The target is a bacterial putative pre-16S rRNA nuclease.

Target sequence: MGRVLGIDYGDSRIGLAMSDPIKIIASPFKTIRNEGNEKCLQVFQSLIKEKDVEAIVVGLPIGLKGQETAQTKKVREFVNLLYALKLPIHLEDERLSSVSAEKSMIQQNIKTGHNKGLIDQRAAAIILQQFLDKQNR

Starting minibinder sequence: SRREKEIFERYKRVVEYNAENGGDEEFILLHVEDMLRNKGYSEKTIKNVLKMIKKYAKKVLKELQ

Every structure and binding outcome described here is a computational prediction, not a measurement.

## Candidate 1: Y17N

Y17N replaces a tyrosine in the binder's first helix with the smaller asparagine, and predicted affinity falls. Neither version can be placed reliably on the target, so there are no contacts to explain the drop. The starting design remains the parent, the running best on which each new candidate is built.

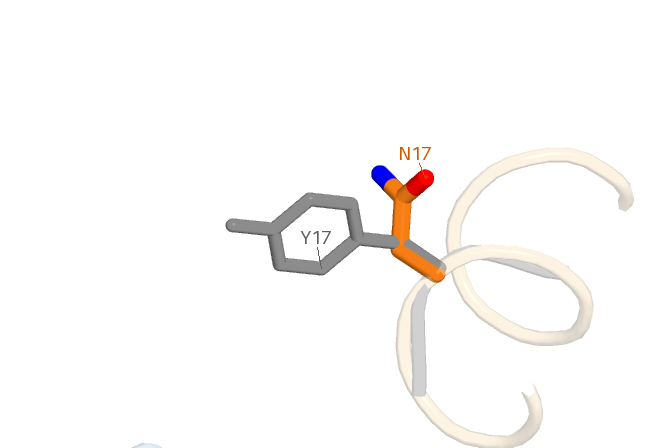
Y17N with the old binder laid onto the new pose, the old side chain in gray and the new one in orange; target residues, blue in these close-ups, are too distant to appear here. Throughout, dashed lines are the polar contacts of just the one model drawn; the text follows the consensus of the predictions, so the two can differ.

## Candidate 2: N18Q

Next door, N18Q lengthens an amide side chain by one carbon, and the candidate ranks about level with the parent. The binder's placement is still uncertain, which leaves little to learn about either amide. Asn18 stays.

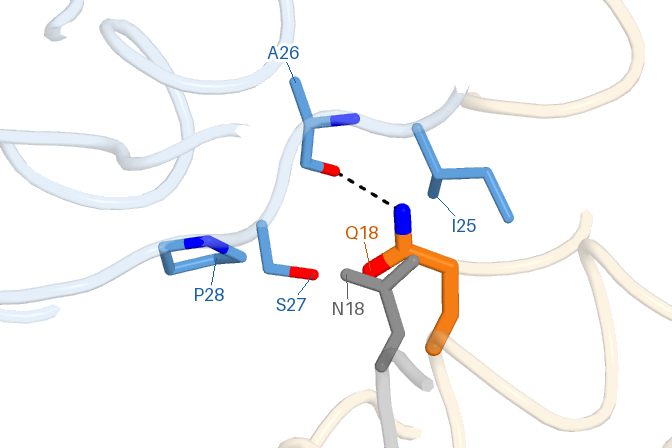
N18Q beside target residues Ile25, Ala26, Ser27 and Pro28.

## Candidate 3: D34F

D34F trades an aspartate in the second helix for phenylalanine and comes out ahead in the prediction. The binder now takes up a well-defined position, with the new ring against the target's Ser97, Glu102, Ile126 and Gln130.

A likely reason is that the ring can cover target Ile126 and the carbon portions of its polar neighbors, whereas aspartate would bring a negative charge close to target Glu102. This candidate becomes the parent.

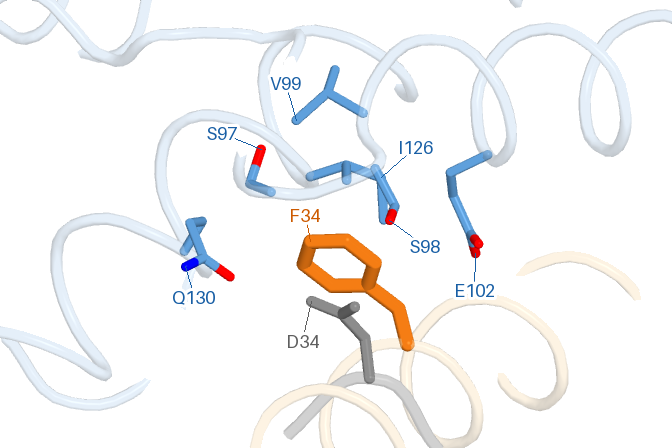
D34F among target residues Ser97, Ser98, Val99, Glu102, Ile126 and Gln130.

## Candidate 4: N18S

With N18S in the first helix, predicted affinity is much lower. The parent's Asn18 hydrogen-bonds to the backbone of target Ala26 and to target Ser27, which it also rests against. With serine, the model no longer settles on a binding arrangement. Serine can form hydrogen bonds too, but it is probably too short to reproduce the amide's hold on this target strand.

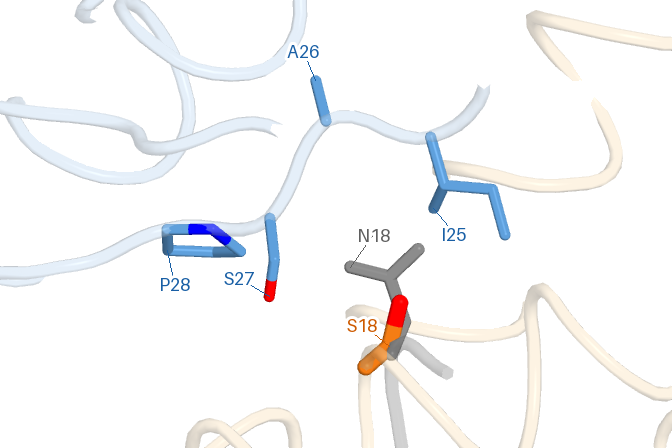
N18S next to the target stretch from Ile25 to Pro28.

## Candidate 5: F34Y

F34Y adds a hydroxyl to the ring at binder position 34, and the result is a predicted loss. Phe34 sits against the target's Ser97, Glu102, Ile126 and Gln130, while the tyrosine version has no dependable placement. The hydroxyl may crowd the site or become buried without a hydrogen-bonding partner, though neither can be confirmed.

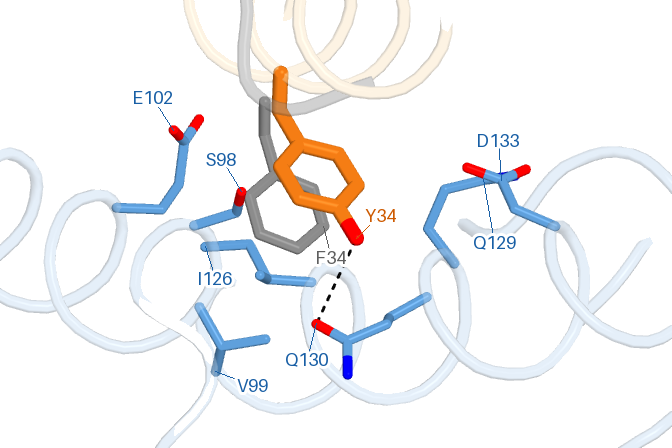
F34Y with target residues including Val99, Glu102, Ile126, Gln130 and Asp133.

## Candidate 6: F34I

Putting isoleucine at the same position, F34I, leaves predicted affinity essentially unchanged. It keeps the contacts with target Glu102 and Ile126 but not those with Ser97 and Gln130. Elsewhere, binder Asn38 gains a hydrogen bond to target Asp133, and binder Arg13 loses touch with target Ile25.

An aromatic ring thus seems dispensable in this parent, provided a sizeable nonpolar group takes its place. With no advantage to the swap, Phe34 is kept.

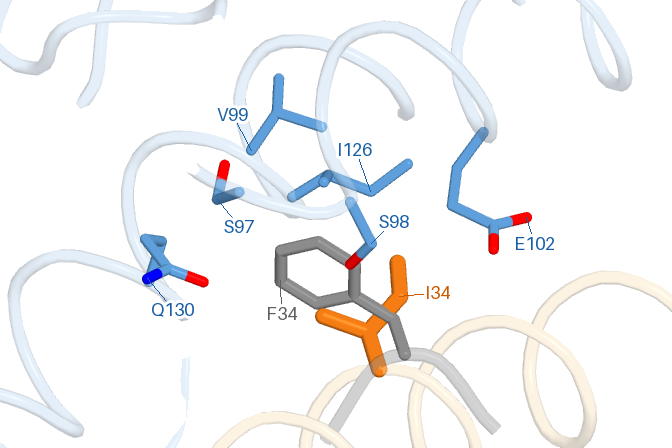
F34I with target Glu102, Ile126, Gln130 and the stretch from Ser97 to Val99.

## Candidate 7: E33R

E33R reverses a charge on the second helix, and predicted affinity rises sharply. The binder's Glu33 has no consistent contact with the target, and Arg33 only grazes target Met105, so direct contacts hardly explain so large a gain.

More happens nearby. Binder Leu30 now lies against target Glu102 and Ile126, and binder His31 against target Ala26, although binder Asn18 loses its packing with target Ser27. Removing a negative charge in the vicinity of target Glu102 may help the helix seat itself. Arg33 is carried forward with Phe34.

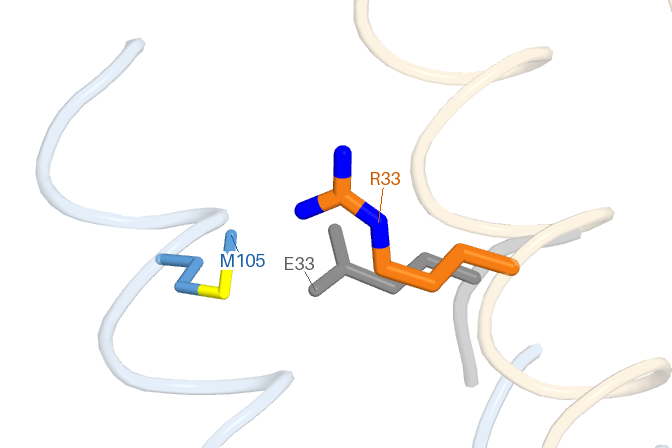
E33R alongside target Met105.

## Candidate 8: L30Y

L30Y puts tyrosine in place of a second-helix leucine and ranks worse. Leu30 fits among the target's Glu102, Met105, Ile106 and Ile126. Of these, tyrosine keeps only Met105, and it reaches over to touch and hydrogen-bond with target Asn109. Binder His31 also picks up a hydrogen bond to the backbone of target Ala26. The added polar contacts apparently do not repay the lost packing against the target's isoleucines.

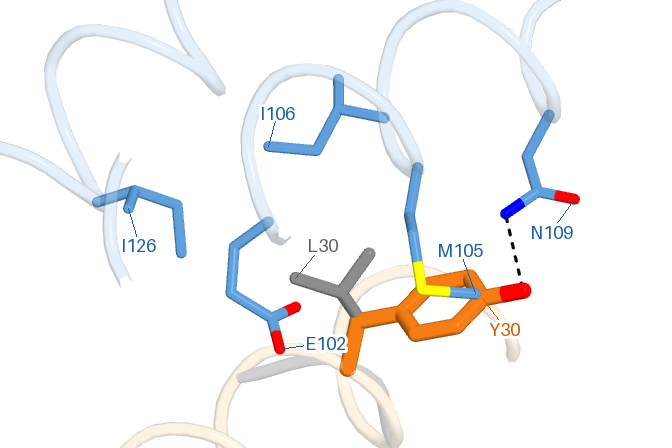
L30Y among target residues Glu102, Met105, Ile106, Asn109 and Ile126.

## Candidate 9: F27L

Near the start of the second helix, F27L brings a large predicted loss. The parent's Phe27 lies against target Pro28 and Arg122, and with leucine the binder's position becomes uncertain. Both side chains are hydrophobic, so shape probably matters here: a broad, flat ring suits proline and the long arm of arginine in a way that a smaller, branched group may not.

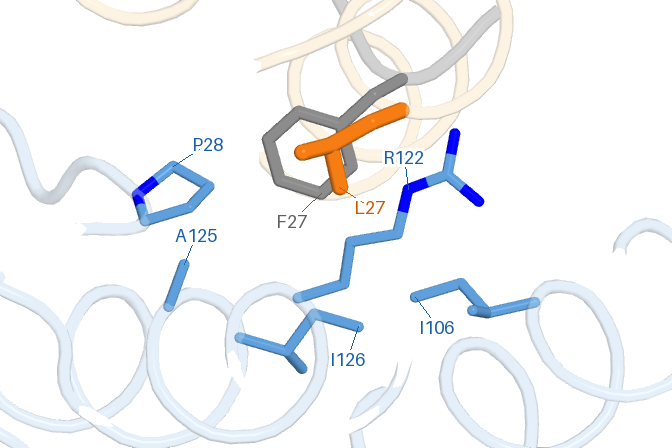
F27L with target residues Pro28, Ile106, Arg122, Ala125 and Ile126.

## Candidate 10: V14I

V14I adds a single carbon to a first-helix side chain and comes out far behind in the prediction. Valine and isoleucine both touch target Ile25, and the only contact lost is between binder Asn21 and target Ser27. That does little to account for the size of the drop. One possibility is that the extra bulk nudges the first helix out of its preferred position.

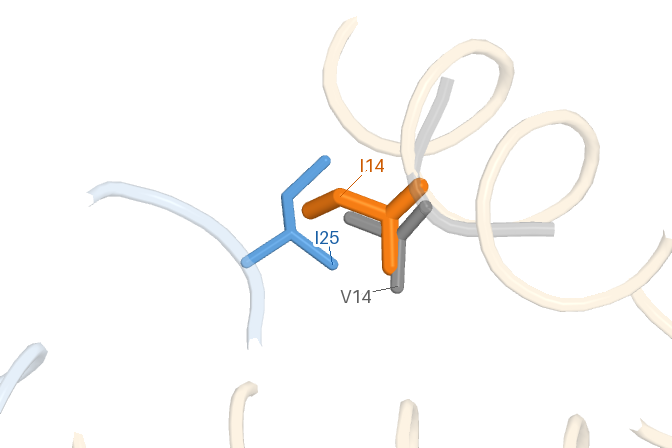
V14I next to target Ile25.

## Candidate 11: F34D

F34D restores the starting aspartate, now with Arg33 beside it, and predicted affinity falls steeply. In this parent, Phe34 contacts the target's Ser98, Val99, Glu102, Ile126, Gln129 and Gln130. With aspartate, no convincing complex emerges. Whatever the binder gains from Arg33, it evidently cannot make up for replacing that nonpolar packing with an acid.

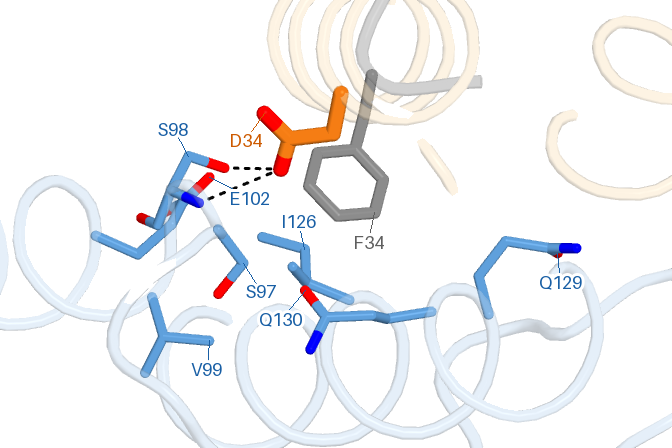
F34D surrounded by target residues including Ser98, Val99, Glu102, Ile126, Gln129 and Gln130.

## Candidate 12: H31Q

H31Q exchanges a second-helix histidine for glutamine, and predicted affinity is higher. His31 rests against target Ala26 and Gln129 and hydrogen-bonds to the latter. Gln31 keeps that bond and adds one to the backbone of target Ala26, so its flexible amide links a strand and a helix of the target.

That bridge plausibly contributes to the gain, though the surroundings shift too. Binder Asn18 packs against target Ser27 again as binder Tyr17 and Asn21 give up that contact, and binder Phe27 reaches target Ala125. The new parent carries Gln31, Arg33 and Phe34.

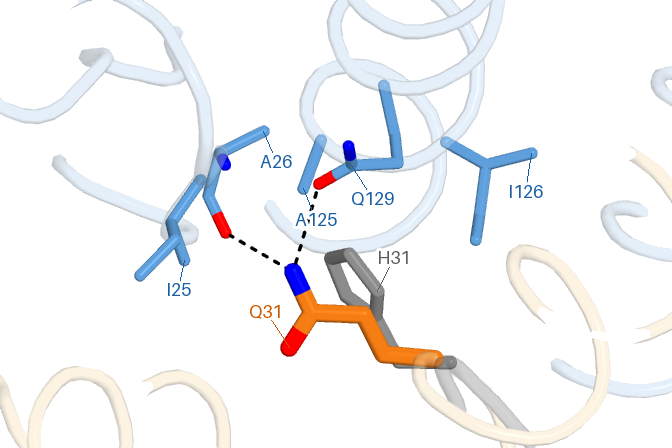
H31Q with target residues Ile25, Ala26, Ala125, Ile126 and Gln129.

## Candidate 13: F34V

Shrinking binder position 34 to valine with F34V lowers predicted affinity. Valine still touches target Glu102 and Ile126 but misses Ser98, Val99, Gln129 and Gln130. A new salt bridge from binder Arg33 to target Glu102 does not close the gap.

Isoleucine holds level with the same target partners, so valine may simply fill too little space. The comparison is imperfect, however, because those candidates have different parents.

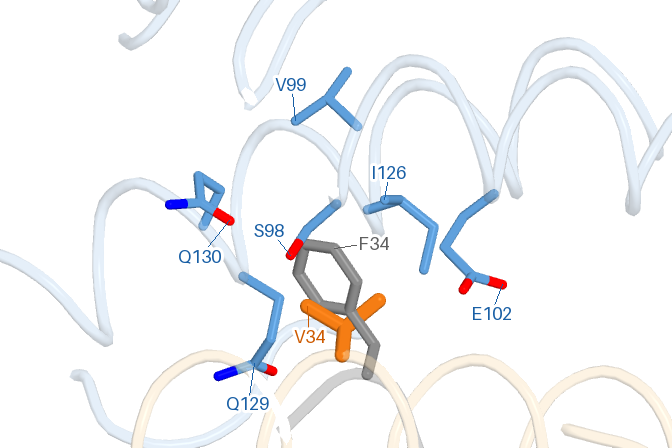
F34V among target residues Ser98, Val99, Glu102, Ile126, Gln129 and Gln130.

## Candidate 14: K39R

K39R swaps one positive residue for another at the end of the second helix, and the prediction is about even. The binder's Lys39 just brushes target Asn136, and Arg39 finds no lasting partner. The position appears to lie at the rim of the interface, where this choice matters little. The parent keeps its lysine.

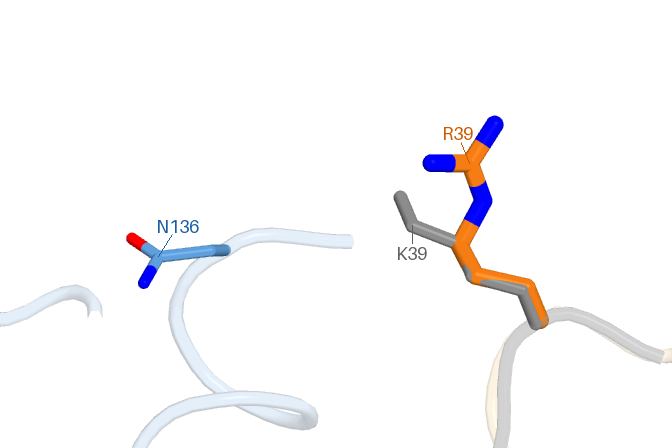
K39R near target Asn136.

## Candidate 15: N38D

One residue earlier, N38D turns an amide into an acid, and the candidate ranks far worse. The binder's Asn38 hydrogen-bonds to target Gln130 and Asp133, packs against that aspartate, and has a backbone hydrogen bond with target Arg137. After the substitution, the binder cannot be docked with confidence.

Aspartate has nearly the same shape as asparagine, which points to chemistry as the cause. Its charged side chain cannot donate a hydrogen bond and would be expected to repel target Asp133.

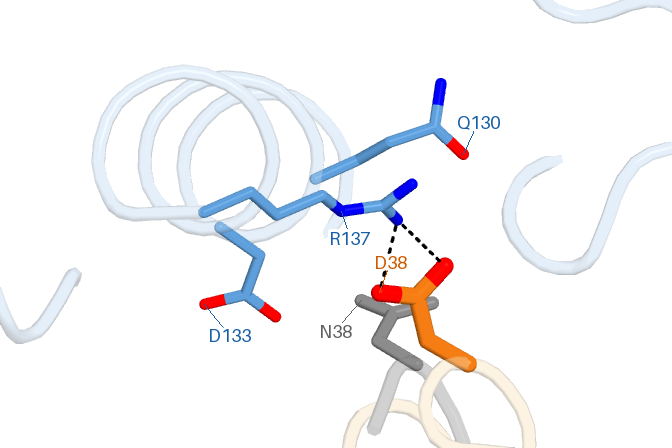
N38D with target residues Gln130, Asp133 and Arg137.

## Candidate 16: F27Y

F27Y gives the ring at binder position 27 a hydroxyl and comes out behind in the prediction. Tyrosine preserves the contacts with target Pro28 and Arg122 but loses Ala125. Binder Asn18 also loses its hydrogen bond to the target's Ala26 backbone and its packing against Ser27, while binder Arg33 gains a salt bridge with target Glu102. Making room for the hydroxyl may shift the binder enough to loosen its first helix.

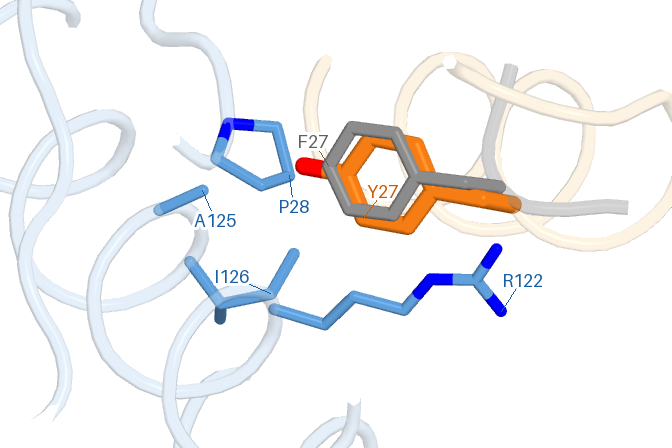
F27Y beside target residues Pro28, Arg122, Ala125 and Ile126.

## Candidate 17: R37W

With R37W, late in the second helix, predicted affinity is lower. The binder's Arg37 forms a salt bridge with target Glu102, whereas tryptophan leans against target Ser98. A large ring on a small polar residue is probably poor compensation for a pair of complementary charges, and Arg37 stays.

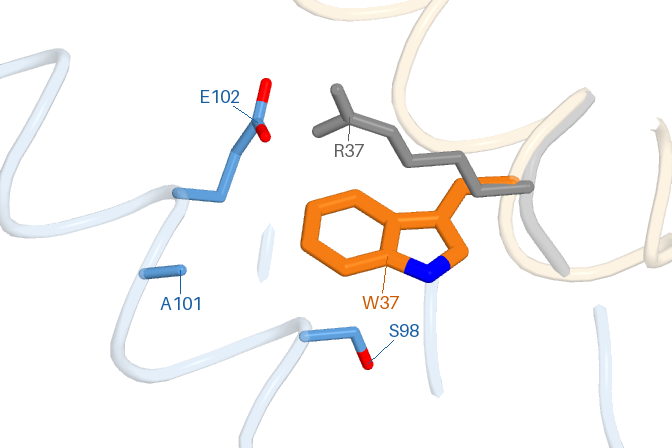
R37W with target residues Ser98, Ala101 and Glu102.

## Candidate 18: L30F

L30F places a nonpolar ring at binder position 30 and gives a predicted loss. Leucine touches the target's Glu102, Ile106 and Ile126, while phenylalanine keeps Ile106 and trades the others for Met105. Binder Phe27 also loses target Ala125, and binder Phe34 loses target Val99.

Both aromatic replacements at position 30 give up target Glu102 and Ile126. This suggests that the ring's size and shape are the problem, with or without a hydroxyl.

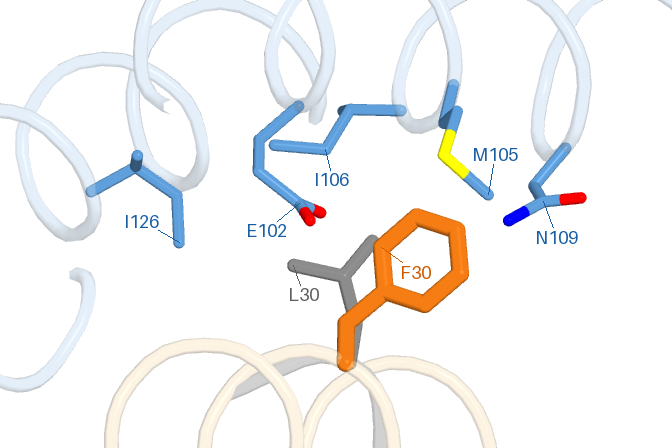
L30F among target residues Glu102, Met105, Ile106, Asn109 and Ile126.

## Candidate 19: V14L

Back on the first helix, V14L makes predicted affinity fall sharply. Leucine touches target Ile25 just as valine does, but contacts fray elsewhere. Binder Asn18 loses its hydrogen bond to the target's Ala26 backbone and its packing against Ser27, and binder Asn38 no longer packs against target Asp133. Since isoleucine also fares badly here, the simplest inference is that the site has little room for more than valine.

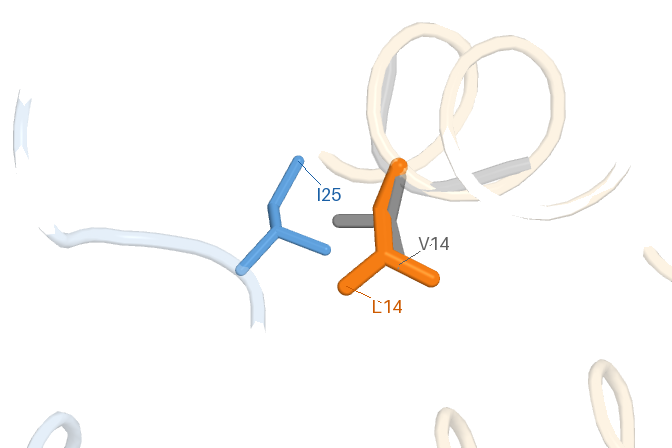
V14L next to target Ile25.

## What this target wants from a binder

The best design overall is candidate 12, which combines H31Q, E33R and D34F. It ranks far above the starting design in predicted affinity, and its interface is modelled with confidence.

Final sequence: SRREKEIFERYKRVVEYNAENGGDEEFILLQVRFMLRNKGYSEKTIKNVLKMIKKYAKKVLKELQ

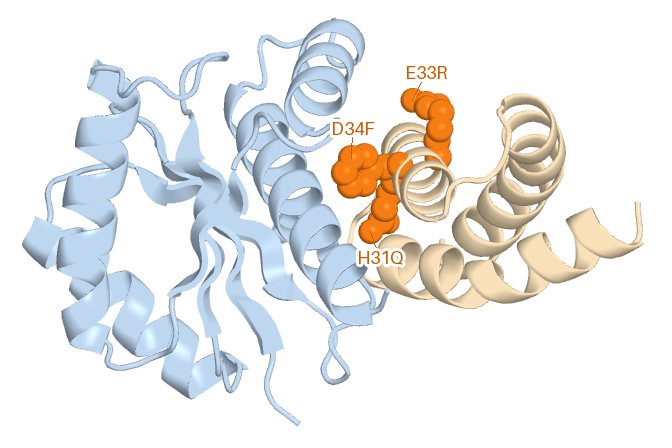
The final complex, with the target in pale blue, the binder in pale orange and the side chains that differ from the start as orange spheres.

The predictions favor a nonpolar stripe along the binder's second helix, with a particular shape at each position. Binder position 34 wants a substantial hydrophobic group over target Ile126 and Glu102. Phenylalanine serves, and isoleucine matches it in the one parent tested, while valine, tyrosine and especially aspartate fall behind. Position 30 prefers leucine to either aromatic ring tried, and position 27 prefers phenylalanine, against target Pro28, Arg122 and Ala125, to tyrosine or leucine.

Around that stripe, the predictions favor neutral amides that can hydrogen-bond. Binder Asn18 engages target Ala26 and Ser27, binder Gln31 bridges target Ala26 and Gln129, and binder Asn38 meets target Gln130 and Asp133. The target's Ile25 is covered by binder Val14 and Tyr17, and that tyrosine also touches target Asp20 and hydrogen-bonds to target Arg3.

Charge appears to matter as well. Binder Arg37 pairs with target Glu102, and arginine is strongly favored over glutamate at binder position 33 despite little direct contact. Binder Asp24 and Glu26 form salt bridges with target Arg122, although no candidate tests them.

The changes most worth avoiding, by these predictions, are an acid at binder position 33, 34 or 38, a bulkier residue at 14, serine at 18 and leucine at 27.